# Mutational analysis of a nanobody against an Alistipes DUF4625 protein

The target was a DUF4625 domain-containing protein from Alistipes.

Target sequence: MKKWFLFLIFIACAIPSCELKEVGPEQTTFPVITDEGATIEDGGRVSSVQKVYVQANISNQYGAFYAQVKYDVKWTDKNGVEHTEQKSTNAYYFKATSDTVFYEAIIPAQKAGSTVYWLIVVTNENGLSSVTEAQQYSVYAI

Starting nanobody, numbered sequentially along the chain: EVQLVESGGGVVQPGGSLRLSCVASRIIRGLEFMAWYRQTPGNQRDWLATISRDGTKFYADSVKGRFTVSRDNAKNTVYLQMNSLRPEDTALYYCRDQKNKYWGQGTLVTVSS

Co-folded model of the target and the binder:
Amino acid sequence: MKKWFLFLIFIACAIPSCELKEVGPEQTTFPVITDEGATIEDGGRVSSVQKVYVQANISNQYGAFYAQVKYDVKWTDKNGVEHTEQKSTNAYYFKATSDTVFYEAIIPAQKAGSTVYWLIVVTNENGLSSVTEAQQYSVYAI
Amino acid sequence: EVQLVESGGGVVQPGGSLRLSCVASRIIRGLEFMAWYRQTPGNQRDWLATISRDGTKFYADSVKGRFTVSRDNAKNTVYLQMNSLRPEDTALYYCRDQKNKYWGQGTLVTVSS
Repeated sequence: MKKWFLFLIFIACAIPSCELKEVGPEQTTFPVITDEGATIEDGGRVSSVQKVYVQANISNQYGAFYAQVKYDVKWTDKNGVEHTEQKSTNAYYFKATSDTVFYEAIIPAQKAGSTVYWLIVVTNENGLSSVTEAQQYSVYAI
Repeated sequence: EVQLVESGGGVVQPGGSLRLSCVASRIIRGLEFMAWYRQTPGNQRDWLATISRDGTKFYADSVKGRFTVSRDNAKNTVYLQMNSLRPEDTALYYCRDQKNKYWGQGTLVTVSS
């Protein structure tokens, strides 16, 4: 049983067990992502010393949420064996307008020859998630 | 004009498994990212998994460890292997071509005792 409260539809509390109705919108909808972006375009290239900043623009009208970037770092070793390492890091509040909150995350620098795949997952208090489109970039050798 | 056709849905008991398929009806260049979603009545579609052309996979926390996405690029087909199914996995399952934003018609999975 999950709810959050605050509306006064029944301030008089006529119910025998006196349930409190939540005031305001219920957290029954998914987070709404209105845009996303990064310091590198999809399919672009960065150096092995460059961080990549990724951003999600999220509506503030649908309750509280948190955001993480999930990214997968893939490379092929000298024996032709593919390796992959999937990681997550939190996205943090960056700024807001009246109806939009901007969250930013940093993907750390990766070793040369890697390909990085990423997306941002936004999750609300009820565990419902929305996701950006997935994107990728490559890391060039120095 | 491109259609995505899901199949493999059905009725299964809790703890059971199903394998879903999604076939593009025409070859689409740039099927870079494909995704699986599911939907229950009255709710928005819920993201489950994303797979890149070269096999990189992302999962929603709710299905990680139980569901596996895979693809066969020669057949323009994406799969969702669903294990340890629970009644709350009952839904209409859709695949999506991320770039073209097309959805399939869905395949129904019912998990009931």

All structures and effects on binding described here were predicted by computation, and none was measured.

## The loops facing target Y117 and A134

The first variant carried F33S in CDR1, where the phenylalanine lay against target Y117, A134 and Q135. The mutation was predicted to impair binding severely, and no reliable complex emerged. Serine presumably could not replace the ring's nonpolar contact in this setting. The starting design remained the parent sequence, against which each variant was compared until one surpassed it.

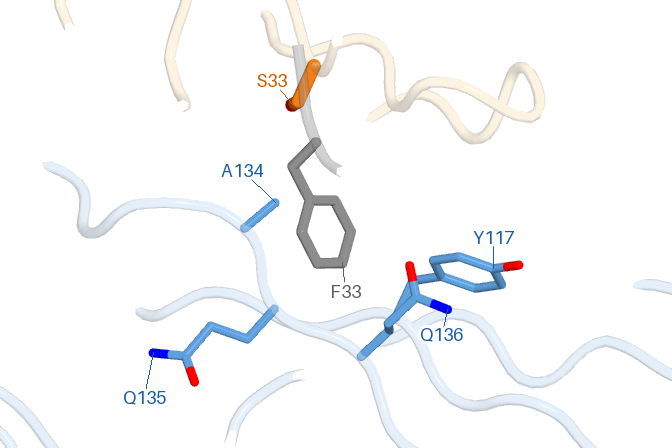
F33S near target Y117, A134, Q135 and Q136, with the old side chain in gray, the new one in orange and target residues in blue. Here and below, any dashes link polar atoms that lie close in one sampled model; the text counts only contacts that most of the models share.

S52R replaced a CDR2 serine that touched target Y117. It was predicted to impair binding heavily, leaving the nanobody without a well-defined position on the target. A long, charged arginine may not have fitted where a small side chain met the tyrosine. The parent sequence kept S52.

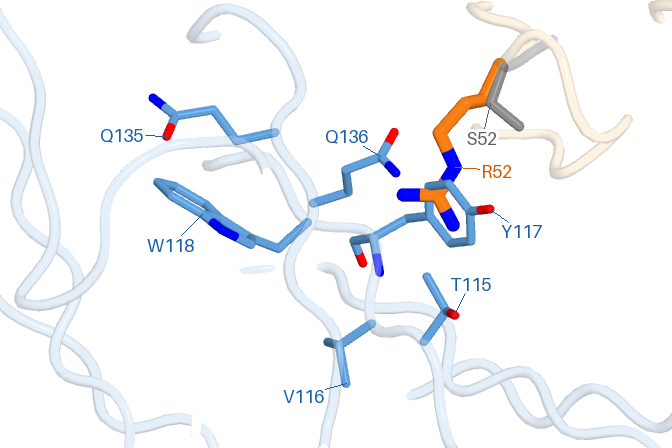
S52R overlaid on the parent pose, near target Y117, W118 and Q136.

In F33S+Q98E, the ring contacting target Y117, A134 and Q135 was removed together with a CDR3 glutamine that touched target E133 and A134 and hydrogen-bonded to the A134 backbone. This pair was predicted to improve binding and became the parent sequence.

The nanobody shifted on the target. S33 now contacted target E133 and A134 and took over the hydrogen bond to the A134 backbone, while E98 rested against E133. In the framework, Y37 gained contact with target S130 and a hydrogen bond to the V131 backbone, and Q44 moved from target F30 to L128. Binder D46 also left target F30, and S52 left target Y117. Since F33S alone had fared poorly, the serine's value apparently depended on its partner at position 98, perhaps through the altered pose. Q98E was not examined by itself.

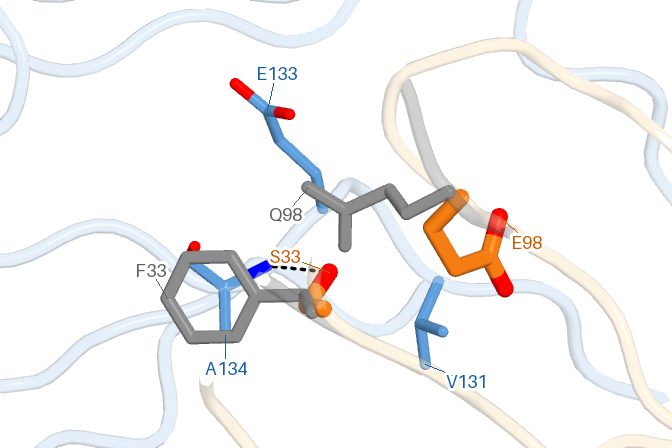
F33S+Q98E near target V131, E133 and A134, with the old binder overlaid on the new pose.

## Position 58 and the flanking loops

F58K exchanged a CDR2 phenylalanine that sat against target K70, Y117, W118 and L119. A large impairment of binding was predicted, with no dependable docking arrangement. Lysine lacks a flat face for this largely hydrophobic patch, and its positive charge may have been unwelcome near target K70. The mutation was discarded.

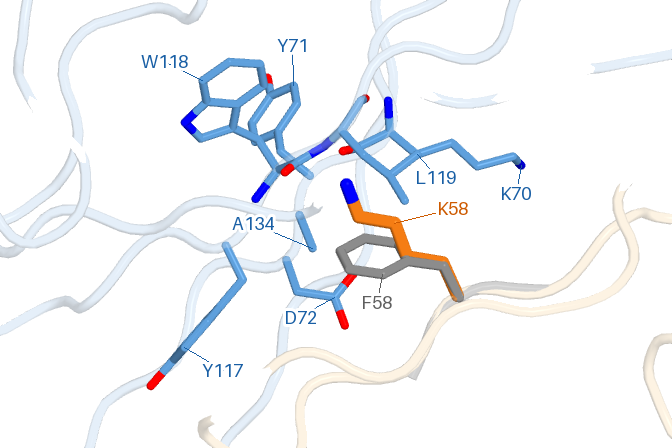
F58K overlaid on the parent pose, among target K70, Y117, W118 and L119.

F58V+K99Y altered the same phenylalanine along with a CDR3 lysine that touched target E133. The combination was predicted to impair binding greatly, gave no trustworthy complex and was not retained. Valine may have been too small to cover the patch, while tyrosine removed a positive charge beside an acidic residue. The two effects could not be separated.

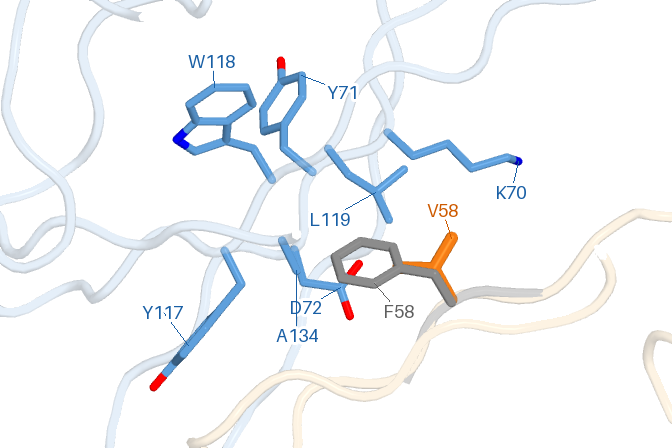
F58V overlaid on the parent pose, near target K70, Y117, W118 and L119.

L31M changed a CDR1 leucine that had no persistent contact with the target. Predicted binding was essentially unchanged, and the parent sequence stood. Methionine likewise stayed clear of the target, which probably explained the tolerance. Elsewhere, binder E32 approached the like charge of target D42, and binder T56 lost touch with target K74.

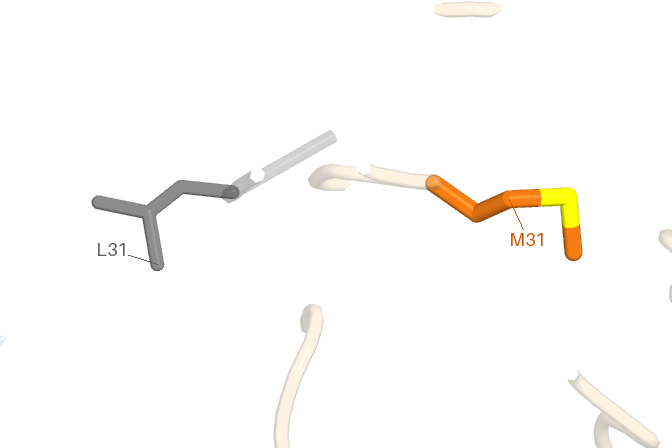
L31M, with the old binder overlaid on the new pose and no target residue close enough to be drawn.

L31S+S33Y combined a mutation of that leucine with replacement of the serine that contacted target E133 and A134 and bonded to the A134 backbone. This variant was predicted to impair binding sharply and was set aside, its placement on the target being uncertain. Tyrosine may have been too bulky for the close approach made by S33, although an effect of L31S on the loop's shape could not be excluded.

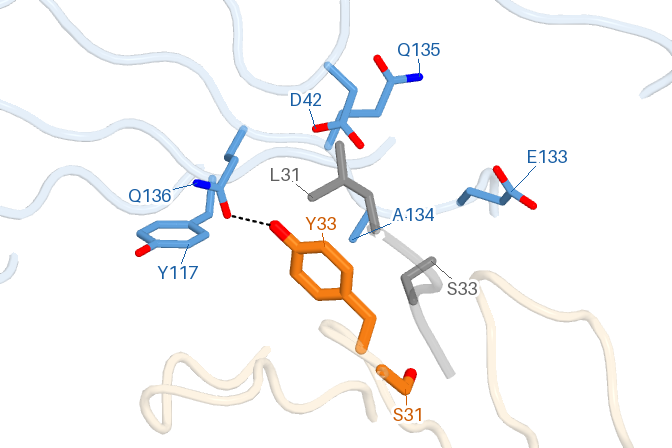
L31S+S33Y, shown with target Y117, E133, A134 and Q136.

## CDR2 and CDR3 among the target's charged residues

T56I+K99R involved both loops. In CDR2, T56 touched target D72, K74 and Y117 and hydrogen-bonded to K74, while in CDR3, K99 lay against target E133. The mutations were predicted to improve binding, and both entered the parent sequence.

I56 kept the contacts with target D72 and Y117 but gave up K74. R99 still touched target E133 and formed salt bridges with both E133 and D42. The framework also adjusted, as Y37 and Q44 met target F30 and Q44 left target L128 and bonded to the F30 backbone. Arginine's broad guanidinium group plausibly suited the neighboring carboxylates, and isoleucine offered the tyrosine more nonpolar surface, but neither mutation could be credited alone.

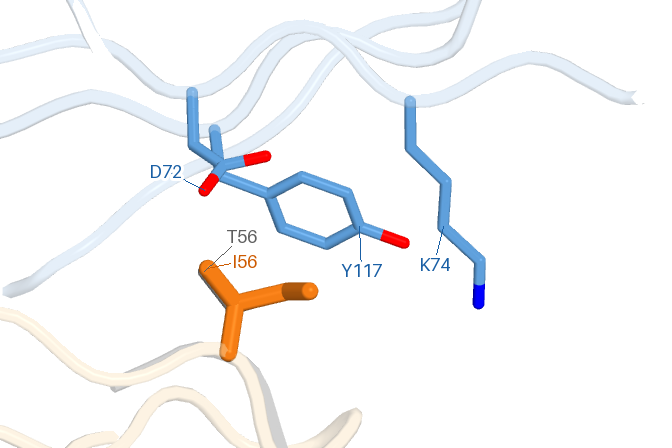
T56I beside target D72, K74 and Y117.

R53Y+I56N replaced the CDR2 arginine that formed a salt bridge with target D42 and touched Q136, as well as the isoleucine against target D72 and Y117. Binding was predicted to be badly impaired, and the complex could not be modelled with confidence. Loss of the salt bridge was a plausible cause, and asparagine may also have fitted the tyrosine less well. Neither mutation was kept.

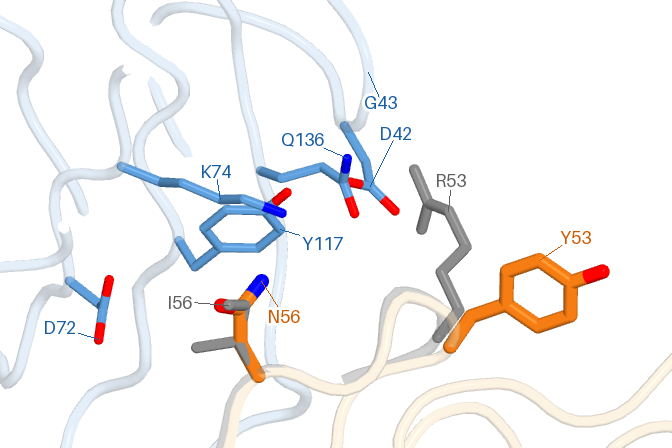
R53Y+I56N overlaid on the parent pose, near target D42, D72, Y117 and Q136.

I56K+F58L changed that isoleucine and the nearby phenylalanine, which in this parent sequence touched target K70, Y71, D72, Q86, Y117, W118 and L119. The prediction was a major impairment of binding, with no settled orientation, so the variant was dropped. Leucine preserved hydrophobicity but not the broad ring. Lysine could in principle have paired with target D72, yet it may equally have been repelled by target K74.

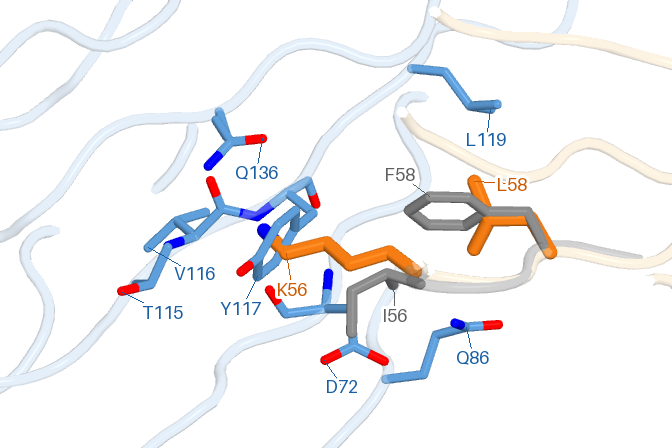
I56K+F58L overlaid on the parent pose, near target D72, Q86, Y117 and L119.

R53Y+K101N substituted the arginine paired with target D42 and the CDR3 lysine paired with target E36. It was predicted to impair binding drastically, yielded no credible arrangement of the complex and was abandoned. Both replacements were neutral, so a loss of attraction to the acidic surface was the likely reason, though the share due to K101N remained unknown.

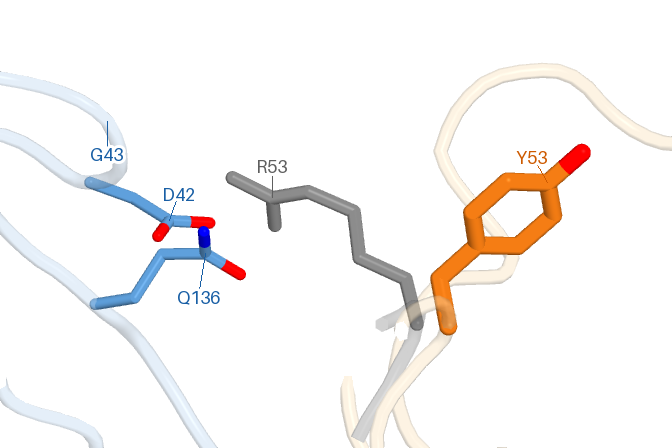
R53Y overlaid on the parent pose, beside target D42, G43 and Q136.

E98G removed the CDR3 side chain that rested against target E133. The mutation was predicted to impair binding strongly, and E98 was retained. Glycine made only marginal contact with E133. In addition, binder S33 lost target E133, Y37 lost target S130, and Q44 lost its hydrogen bond to the target F30 backbone. Charge did not explain the result, because removing an acid next to another acid should have eased repulsion. The glutamate may instead have supported the loop and the surrounding contacts.

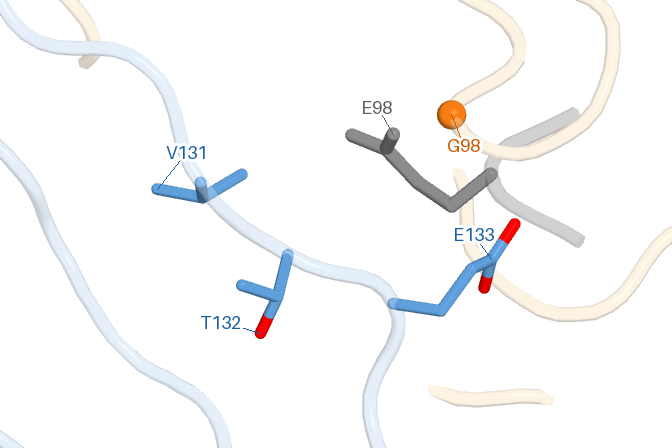
E98G near target V131, T132 and E133.

R53L changed only the arginine that paired with target D42 and touched Q136. On its own, it was predicted to cause a steep impairment of binding, and no convincing complex was obtained. Leucine could offer nonpolar contact but no salt bridge, which suggested that the arginine's charged tip mattered here, in keeping with both R53Y variants. The parent sequence was unchanged.

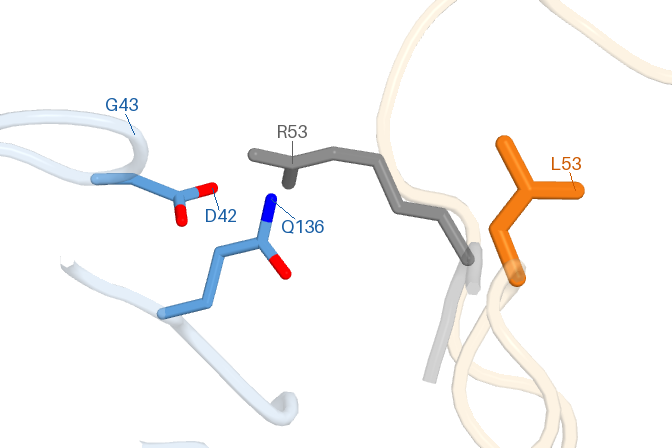
R53L beside target D42, G43 and Q136.

## The surface around target Y117 and its margins

F58W enlarged the ring that contacted target K70, Y71, D72, Q86, Y117, W118 and L119. It was predicted to improve binding and was adopted into the parent sequence. Tryptophan kept target K70, D72, Y117, W118 and L119, relinquished Y71 and Q86, and reached A134. Binder N43 gained a backbone hydrogen bond with target T29, while Y37 and Q44 left target F30 and Q44 returned to target L128. The wider indole probably covered the hydrophobic patch more effectively, consistent with the poor predictions for every nonaromatic residue tried at this position.

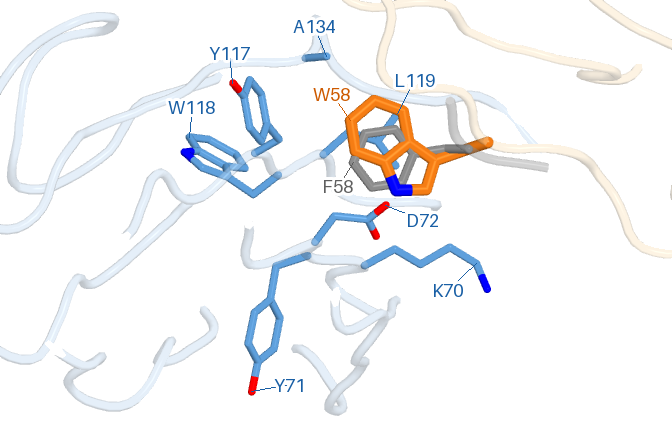
F58W among target K70, D72, Y117, W118, L119 and A134.

S33P+R53D altered the serine bonded to the target A134 backbone and the arginine paired with target D42. The variant was predicted to impair binding profoundly and, with no secure pose, went no further. Proline cannot donate a hydrogen bond and may have distorted CDR1, while aspartate would have turned the attraction to D42 into repulsion. Either might have sufficed.

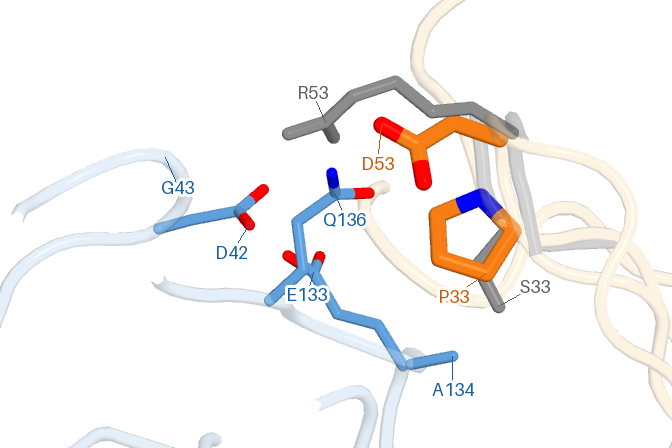
S33P+R53D overlaid on the parent pose, near target D42, E133, A134 and Q136.

R53T+W58L replaced that arginine and the tryptophan lying across target K70, D72, Y117, W118, L119 and A134. Here the predicted impairment of binding was severe, the docking was unresolved, and the parent sequence was kept. The variant lacked both the positive charge and the aromatic face, so the result agreed with earlier ones without apportioning the loss.

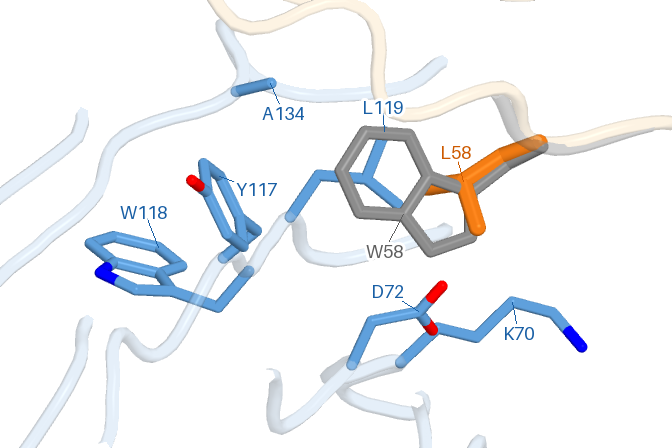
W58L overlaid on the parent pose, near target K70, Y117, W118, L119 and A134.

I56V shortened the side chain touching target D72 and Y117. It was predicted to leave binding about the same, and isoleucine stayed in the parent sequence. Valine preserved both contacts and also touched target K74. Threonine, isoleucine and valine had thus all been accommodated, suggesting that a compact, beta-branched residue was sufficient here.

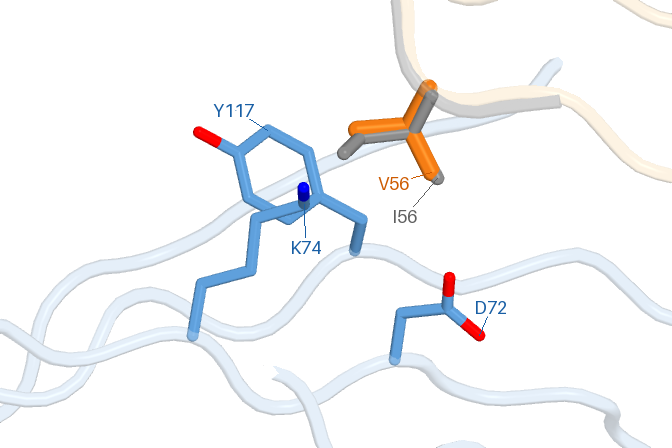
I56V beside target D72, K74 and Y117.

S33Y, now alone, replaced the serine that contacted target E133 and A134 and bonded to the A134 backbone. It was predicted to impair binding greatly and was rejected. Tyrosine still touched target A134 and formed a hydrogen bond to Q136, but lost E133 and the backbone bond. Binder Y37 lost its interactions with target S130 and V131, and N43 its bond to target T29, while Q44 and D46 met target F30 as they had in the starting design. A ring at position 33 had been workable in the starting pose, but apparently prevented the fit adopted after F33S+Q98E.

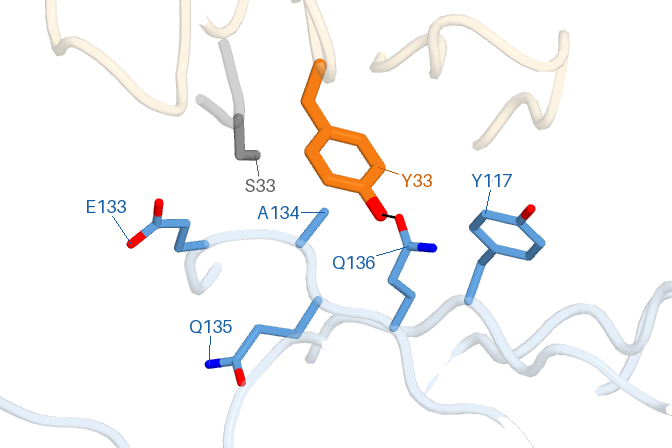
S33Y near target Y117, E133, A134 and Q136.

## What the target wants from a binder

The best design carried F33S+T56I+F58W+Q98E+K99R. It was predicted to bind far better than the starting nanobody, and its interface was modelled with confidence.

Final sequence: EVQLVESGGGVVQPGGSLRLSCVASRIIRGLESMAWYRQTPGNQRDWLATISRDGIKWYADSVKGRFTVSRDNAKNTVYLQMNSLRPEDTALYYCRDERNKYWGQGTLVTVSS

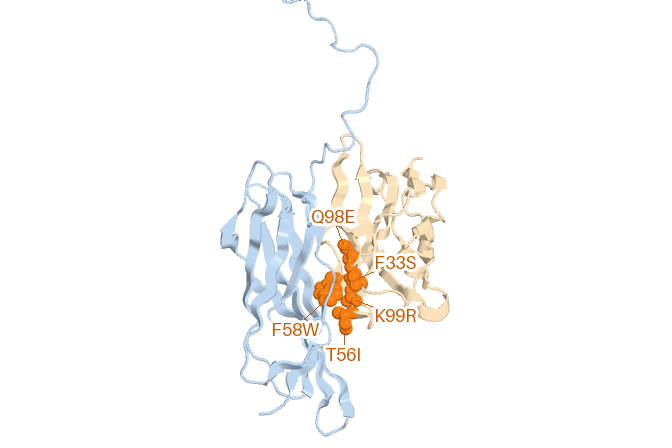
The whole final complex, with the target in pale blue, the binder in pale orange and the side chains that differ from the start as orange spheres.

The predictions favored a large aromatic residue at binder position 58, with tryptophan ahead of phenylalanine, over the patch around target Y117, W118 and L119. Beside it, a beta-branched residue suited position 56, and D54 hydrogen-bonded to target Y117 and Q136. Positive side chains met the target's acidic residues, with R53 paired to D42, R99 to D42 and E133, and K101 to E36. Of these, only R53 was tested in isolation. Near target E133 and A134, serine at position 33 was favored in combination with glutamate at position 98.

The framework extended the modelled interface, although it was never mutated. Binder Y37, D46 and W47 engaged the target strand from L128 to V131, partly through backbone hydrogen bonds, and W47 also touched target V121.

The predictions argued against a nonaromatic residue at position 58, loss of the arginine at 53, glycine at 98, arginine at 52 in the starting pose, and tyrosine at 33 once the pose had shifted. They also cautioned against judging position 33 in isolation, since the same serine was unfavorable alone and favorable alongside E98.